# Reading a minibinder interface on a DUF4180 protein

The binder covers a mostly helical surface of a DUF4180 domain-containing protein from Hyphomonadaceae, where hydrophobic side chains lie among charged residues and short loops. It is a 92-residue minibinder, and three of its helices reach the target. All structures and binding effects here are computational predictions, with no experimental measurements behind them.

Target sequence: MKIEQISGIRVAFVDTNGPPLKQEADALTLLGDMYGSEADWITIPAERLHPDMLDLSTRQFGLFLQKFMNYHARVAILGDTRAMAASSKPMADFIRESNRGQHVLFMPDRAALSARLAGA

Starting binder: HREQEEEIMERMRELFDKYVEDDDHLDLLAFLLQDVLKDNFPNMSDEAIAEIDEILDDFVDEIEHGNLTREEKQELLEDVIFELFDVVYDSQ

Modelled complex:
């Protein structure tokens, strides 16, 4: 996990290499890895998300994201978020609604995230 | 303030309508409801945030397991909205 600044904001970047993220408890592992970094944002590569996380019947995705909100960490999912939206209508709706807020963003890449954070 | 409060309540009702019909989406609903509150009340204490999380967990559990009619689920939402705003205002 690497800490960098985007538009003056400290951001923790989760490595693309690592075990698939598939359940609520995986959020606690990432939060532990960023502890003491003073980062307010964590970026998670979309390719780190296990298919079980994207399968809403497992009920893990909402619980996973909720952990970051409860620990005051804002999340950016970076990657092919259009493919995620195409997976189901509830996922497409969730991505749209989440992007209207300020705590979880679905963005195609770091440049898109940087533009959003600068415009905030 | 009452006009802003009504807008927040209406947003919460819209999210409820989108997700209440399928138990598999109730975790997404709980997340989005909390997201709306934190966007509009960014200075809540950690204690208030934990209490809101507990209220929303209880809400989702009752929607899923309470054998409620759709009308009863709507009534529960209105009670929950009241309770959430009580927590928010007690934390201000």
């Amino acid at each position: 996990m690497k800490i960098e600044q985007i538009s003056g904001i400290r951001v923790a970047f989760v490595d693309t290499n690592g075990p698939p993220l598939k359940q609520e408890a995986d959020a606690l592992t990432l939060l532990g890895d960023m502890y003491g970094s003073e980062a307010d944002w964590i970026t998670i590569p979309a390719e780190r998300l296990h298919p079980d996380m994207l399968d809403l019947s497992t009920r893990q995705f909402g619980l996973f994201l909720q952990k970051f909100m409860n620990y005051h960490a804002r999340v950016a999912i970076l990657g092919d978020t259009r493919a995620m939206a195409a997976s189901s209508k509830p996922m497409a709706d969730f991505i749209r609604e989440s992007n209207r807020g300020q705590h979880v963003l679905f963005m195609p890449d770091r440049a898109a995230l940087s533009a959003r954070l600068a415009g905030a | 303030h009452r006009e802003q409060e009504e807008e927040i309540m209406e947003r919460m009702r819209e999210l409820f309508d989108k997700y209440v019909e399928d138990d598999d989406h109730l975790d997404l609903l709980a997340f989005l409801l909390q997201d709306v509150l934190k966007d509009n009340f960014p200075n809540m204490s950690d204690e208030a945030i934990a209490e809101i999380d507990e209220i929303l967990d209880d809400f989702v559990d009752e929607i899923e397991h309470g054998n409620l009619t759709r009308e009863e689920k709507q009534e529960l939402l209105e009670d929950v909205i009241f309770e959430l705003f009580d927590v928010v205002y007690d934390s201000q």

Each candidate mutates the binder and is compared with the working design, the best so far.

## The rim of the interface

Glu64 in binder helix 3 forms a salt bridge with target Arg59. What follows from changing glutamate 64 to alanine?

Result: Predicted affinity is lower. Alanine makes no lasting target contact, so the missing charge pair probably matters.

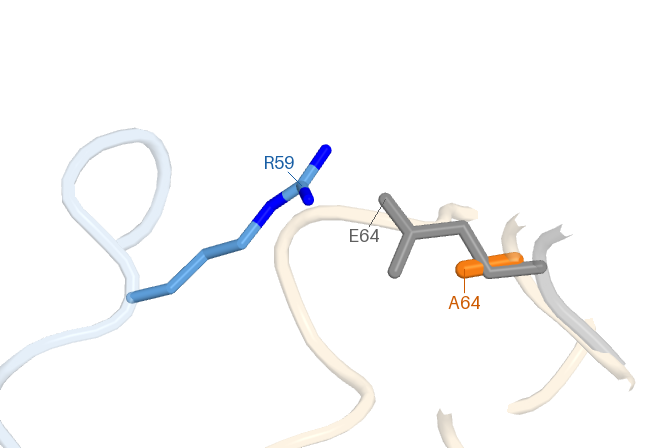
Glutamate 64 to alanine near Arg59, with the old side chain gray, the new one orange and target residues blue. Dashes in these pictures mark polar contacts in a single prediction; only those that persist from model to model count as bonds in the text.

In helix 3, binder Ile49 has no consistent target contact and Val60 grazes target Arg59. How does isoleucine 49 to threonine fare with valine 60 to histidine?

Result: The candidate is predicted to bind much worse. No reliable placement emerges. The sparse original contacts do not explain this, though disturbed binder folding might.

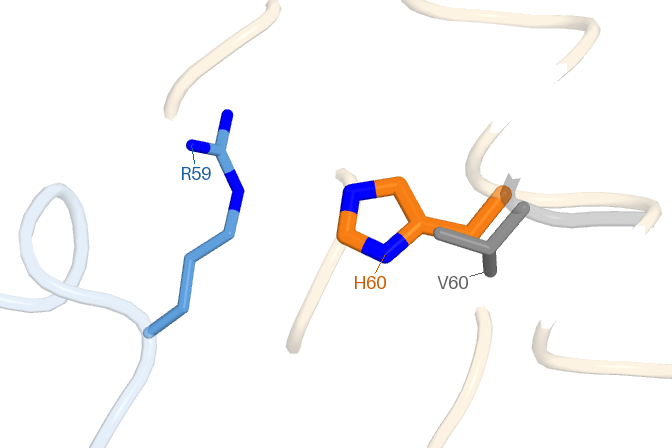
Valine 60 to histidine near target Arg59.

Binder Asp35 and Lys38 in helix 2 both touch target Met69, and hydrogen-bond to target His103 and the Met69 backbone respectively. What about aspartate 35 to leucine with lysine 38 to asparagine?

Result: Predicted affinity decreases. Leucine touches both target residues, while asparagine hardly reaches them. The original hydrogen bonds vanish, as do those from binder Tyr19 and Gln34, which may explain the drop.

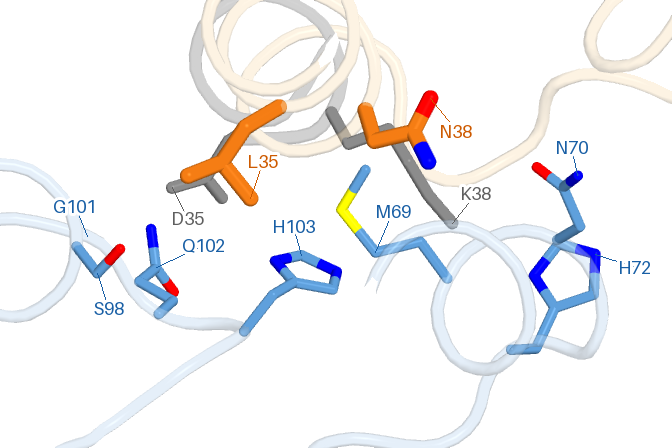
Aspartate 35 to leucine and lysine 38 to asparagine near target Met69 and His103.

In helix 1, binder Lys18 pairs with target Glu97 near the like-charged Arg96, and binder Tyr19 hydrogen-bonds to the target's Phe94 backbone. How do lysine 18 to threonine and tyrosine 19 to arginine perform together?

Result: They underperform badly in silico, leaving the binding mode uncertain. A charge may suit the Phe94 patch poorly, but neither mutation is isolated.

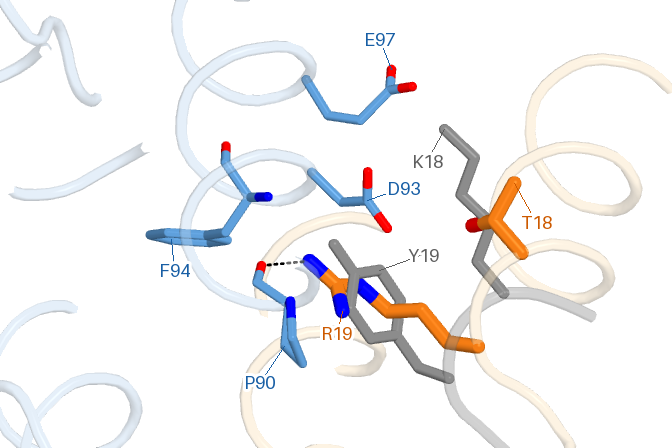
Lysine 18 to threonine and tyrosine 19 to arginine near target Phe94 and Glu97.

Binder Asp24, early in helix 2, rests against target Ser57. What does aspartate 24 to proline do?

Result: Predicted affinity falls sharply, and the complex cannot be modelled reliably. Proline's constrained backbone may distort this stretch.

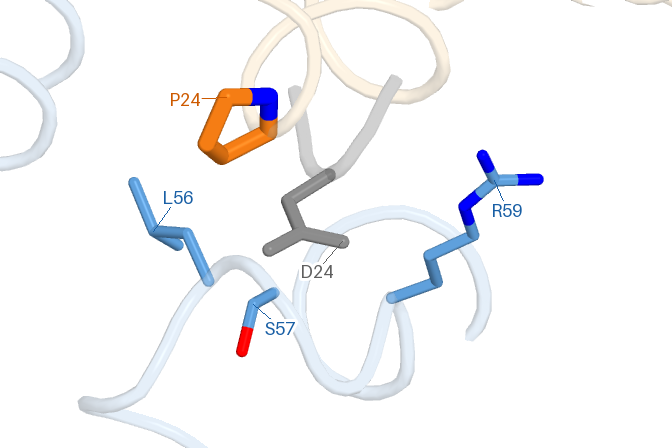
Aspartate 24 to proline near target Leu56, Ser57 and Arg59.

Binder Glu64 pairs with target Arg59. How does glutamate 64 to arginine compare?

Result: This mutation is predicted to be deleterious. The new arginine touches Arg59 but brings like charges together. As with alanine, the likely cost is the lost salt bridge.

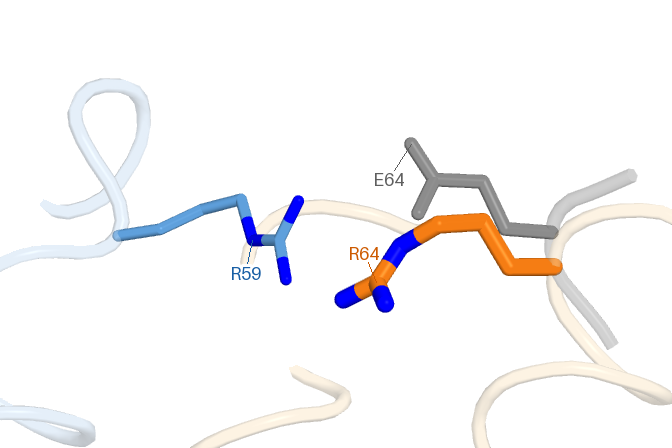
Glutamate 64 to arginine beside target Arg59.

## Helices 1 and 2, from target Glu97 to Leu56

Binder Arg11 in helix 1 forms a salt bridge with target Glu97, close to the positive Arg100. What is the effect of arginine 11 to tyrosine?

Result: Predicted affinity is about the same. Tyrosine touches both residues and hydrogen-bonds to Glu97, perhaps making up for the charge pair.

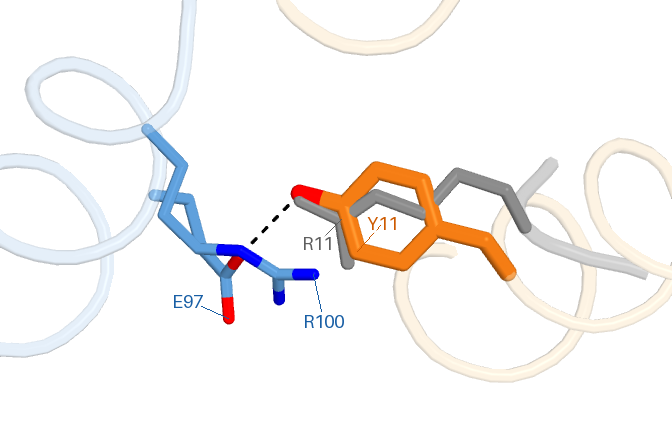
Arginine 11 to tyrosine beside target Glu97 and Arg100.

Binder Leu15 in helix 1 touches target Glu97, while Leu28 in helix 2 lies against target Leu56 and Phe94. What happens with leucine 15 to alanine plus leucine 28 to proline?

Result: The pair is predicted to be strongly deleterious. No dependable arrangement appears. Lost hydrophobic bulk and a proline-strained helix are both plausible causes.

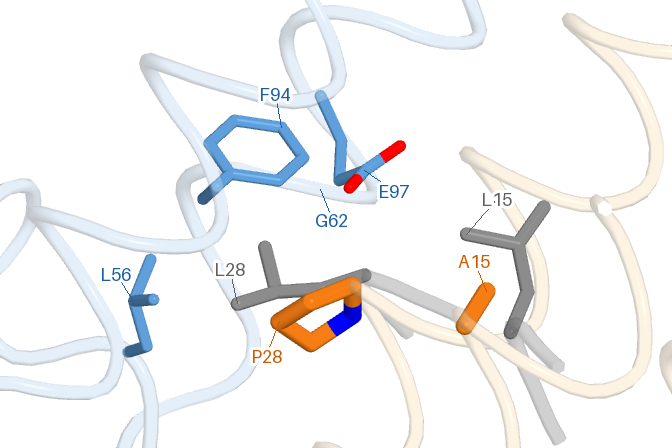
Leucine 15 to alanine and leucine 28 to proline near target Leu56, Phe94 and Glu97.

Binder Asp24 contacts target Ser57. How does aspartate 24 to histidine fare?

Result: It is predicted to be neutral. Histidine keeps the contact, suggesting that proline's problem is its backbone rather than the loss of aspartate.

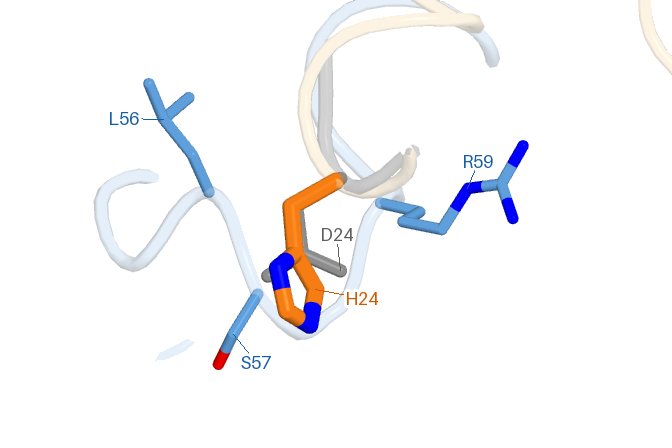
Aspartate 24 to histidine beside target Ser57.

Binder Lys18 pairs with target Glu97 beside Arg96. Does lysine 18 to tyrosine matter?

Result: Predicted affinity changes little. Tyrosine leans on Glu97 and hydrogen-bonds to it, so a positive charge seems optional here.

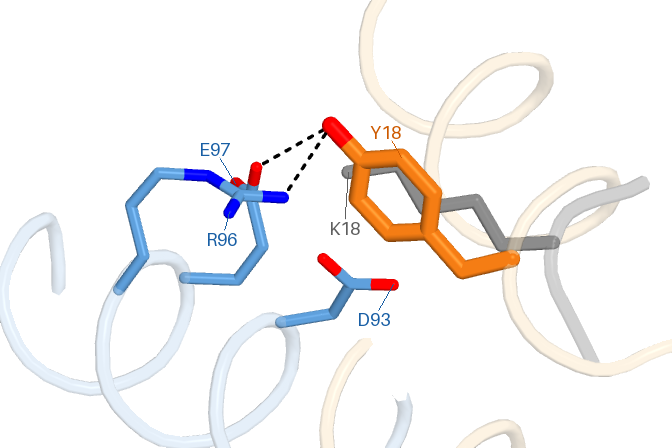
Lysine 18 to tyrosine near target Arg96 and Glu97.

Binder Asp27 in helix 2 touches target Arg59, Gly62 and Leu63. What comes of aspartate 27 to tryptophan?

Result: The candidate performs about equally in silico. Tryptophan contacts target Leu56, Arg59 and Gly62 and hydrogen-bonds to the Leu56 backbone. Binder Glu14 gains a salt bridge with target Arg100 while binder Tyr19 loses its hydrogen bond, so gains and losses may cancel.

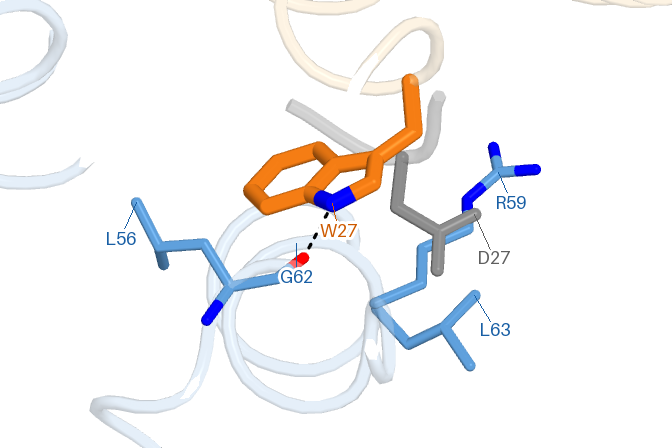
Aspartate 27 to tryptophan among target Leu56, Arg59, Gly62 and Leu63.

Binder Leu15 touches target Glu97, and binder Tyr19 bonds to the target's Phe94 backbone. What about leucine 15 to isoleucine with tyrosine 19 to lysine?

Result: Predicted affinity is far lower, with no trustworthy placement. Charge at position 19 is again a suspect, although isoleucine's branching could also disturb the helix.

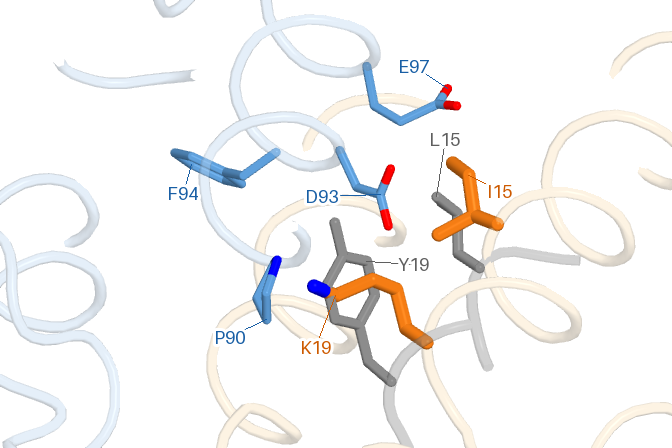
Leucine 15 to isoleucine and tyrosine 19 to lysine near target Phe94 and Glu97.

## Helix 2 and the target's Phe94 patch

Binder Asp39 in helix 2 meets target Gly101 and Gln102, hydrogen-bonding to the Gln102 backbone and to His103. What does aspartate 39 to glutamate do?

Result: The candidate is predicted to bind worse. Glutamate only skims this loop, probably because its extra length misplaces the carboxylate.

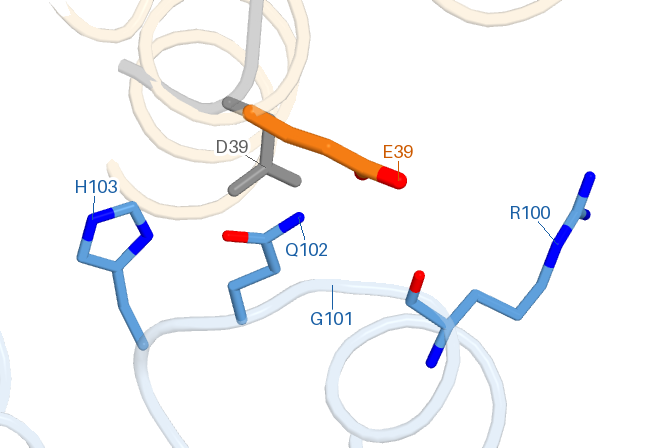
Aspartate 39 to glutamate near target Gly101, Gln102 and His103.

Binder Tyr19 hydrogen-bonds to the target's Phe94 backbone. How does tyrosine 19 to phenylalanine fare?

Result: Predicted affinity increases, and this becomes the working design. The ring settles against target Asp93 and Phe94. Binder Arg11 and Lys18 gain contacts with target Glu97, and binder Glu14 pairs with target Arg100. Dropping the hydroxyl may let helix 1 sit closer.

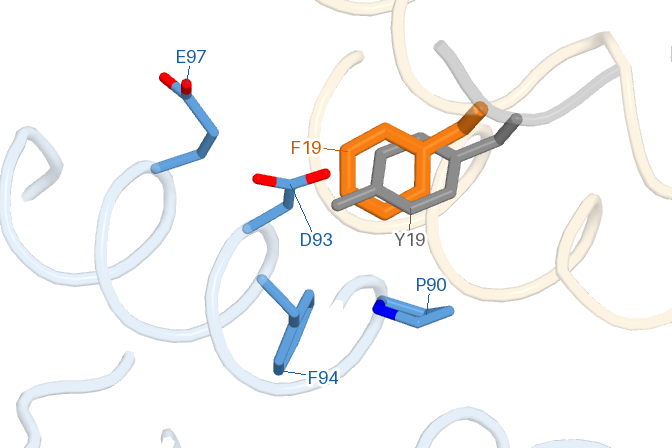
Tyrosine 19 to phenylalanine beside target Asp93 and Phe94.

Binder Gln34 in helix 2 hydrogen-bonds to target Gln66 and touches Met69. What follows from glutamine 34 to leucine?

Result: The mutation is predicted to be neutral. Leucine retains the Met69 contact, and the hydrogen bond appears dispensable.

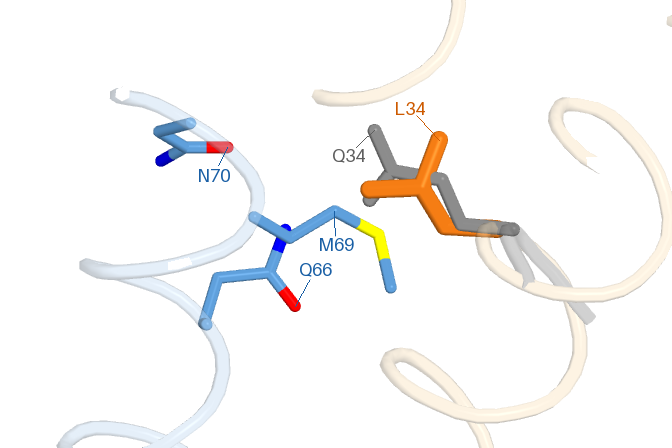
Glutamine 34 to leucine near target Gln66 and Met69.

In the working design, binder Asp27 touches target Arg59. What is the effect of aspartate 27 to glutamine?

Result: Predicted affinity is much higher, and the mutation is carried forward. Glutamine lies against target Gly62 and Leu63, while binder Asp24 forms a salt bridge with Arg59. Since tryptophan, also uncharged, brought no gain earlier, fit probably matters beyond charge removal.

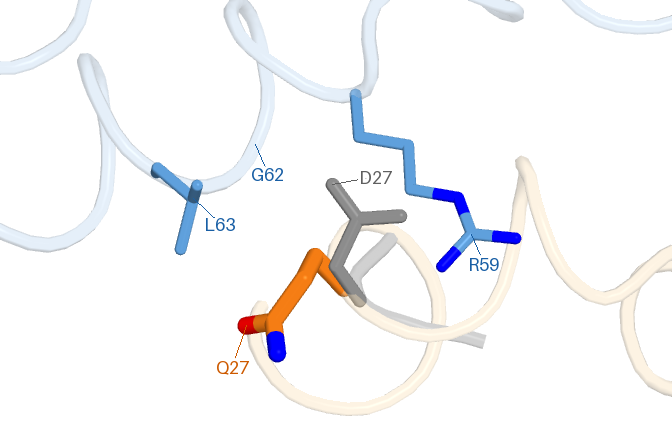
Aspartate 27 to glutamine near target Arg59, Gly62 and Leu63.

Binder Leu28 contacts target Leu56 and Phe94, and binder Gln34 meets target Gln66 and Met69. How do leucine 28 to alanine and glutamine 34 to leucine combine?

Result: Predicted affinity decreases steeply. Both new residues keep those neighbors, but binder Asp24 loses its salt bridge. Leu34 alone was neutral on the previous working design, so the likelier cause is alanine underfilling the hydrophobic patch.

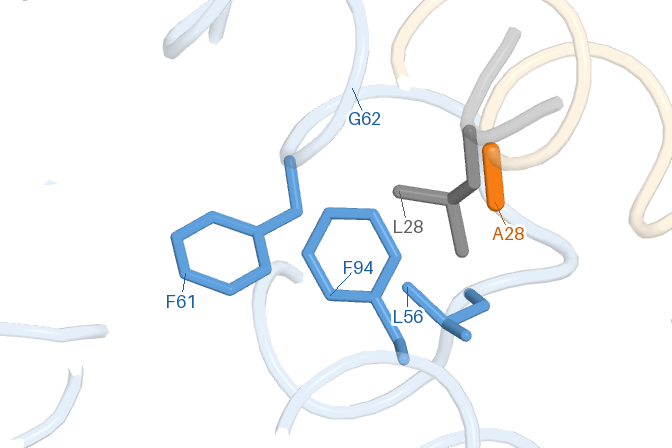
Leucine 28 to alanine near target Leu56 and Phe94.

Binder Lys18 pairs with target Glu97 near Arg96, and binder Asp35 hydrogen-bonds to target His103. What about lysine 18 to leucine with aspartate 35 to asparagine?

Result: The pair outperforms the working design in silico and replaces it. Leucine touches Glu97, and asparagine touches target Met69 and His103 without the hydrogen bond. Shedding charge near Arg96 or Met69 may help, but the credit cannot be divided.

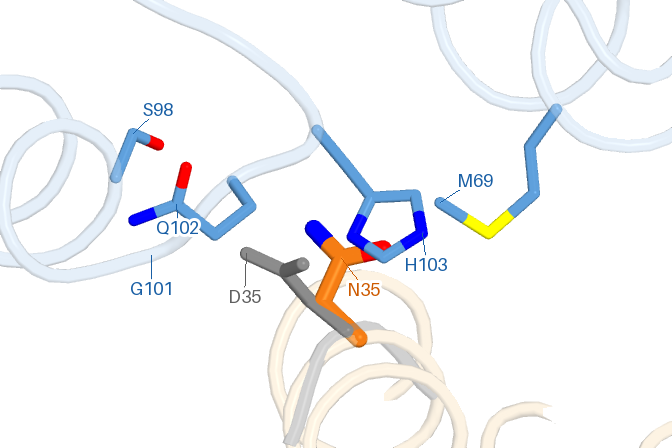
Aspartate 35 to asparagine near target Met69 and His103.

Binder Lys38 now simply rests against target Met69. Does lysine 38 to alanine matter?

Result: Predicted affinity is essentially unchanged, and the working design stands. Alanine only brushes target Met69 and His103, suggesting that lysine contributes little here.

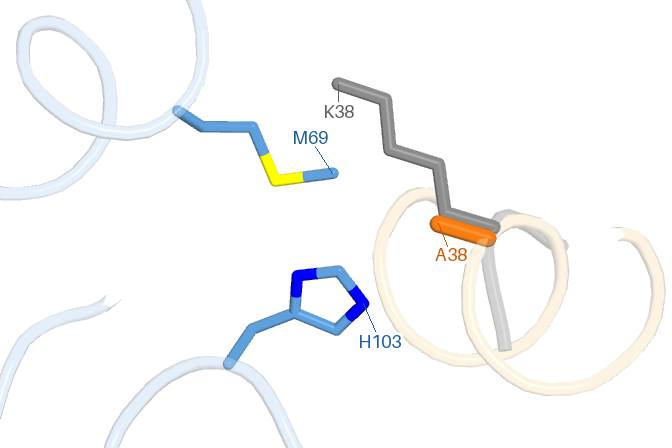
Lysine 38 to alanine near target Met69 and His103.

## What the target wants

The best design combines tyrosine 19 to phenylalanine, aspartate 27 to glutamine, lysine 18 to leucine and aspartate 35 to asparagine. It is predicted to bind much better than the start, with a confidently modelled interface.

Final binder: HREQEEEIMERMRELFDLFVEDDDHLQLLAFLLQNVLKDNFPNMSDEAIAEIDEILDDFVDEIEHGNLTREEKQELLEDVIFELFDVVYDSQ

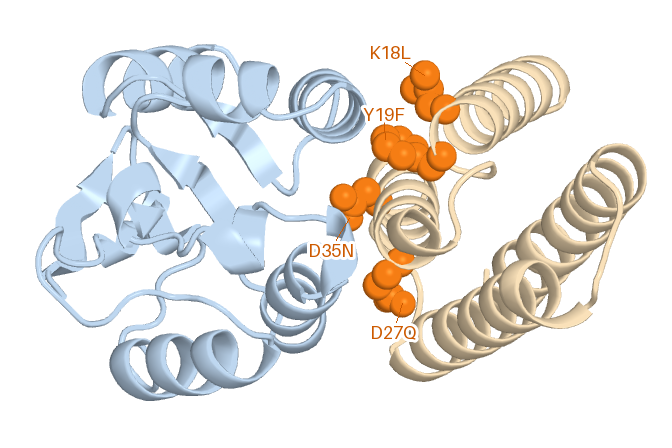
The final complex, with the target pale blue, the binder pale orange and the changed side chains as orange spheres.

The predictions favor a hydrophobic center, with binder Phe19 and Leu28 against target Phe94. Binder Phe31 and Leu32 also meet that residue, though neither is mutated here. Around this center, they favor glutamine at binder position 27 for target Gly62 and Leu63, glutamate at 64 for target Arg59, and the short aspartate at 39 for the target's His103 loop. Binder Leu18 and Asn35 are favored as a pair, while positions 11, 34 and 38 tolerate the single substitutions tried.

They disfavor proline in helix 2, removing or reversing the charge at binder position 64, and lengthening the side chain at 39. Shrinking Leu28 or placing a positive charge at 19 also looks risky, although that evidence comes only from paired mutations.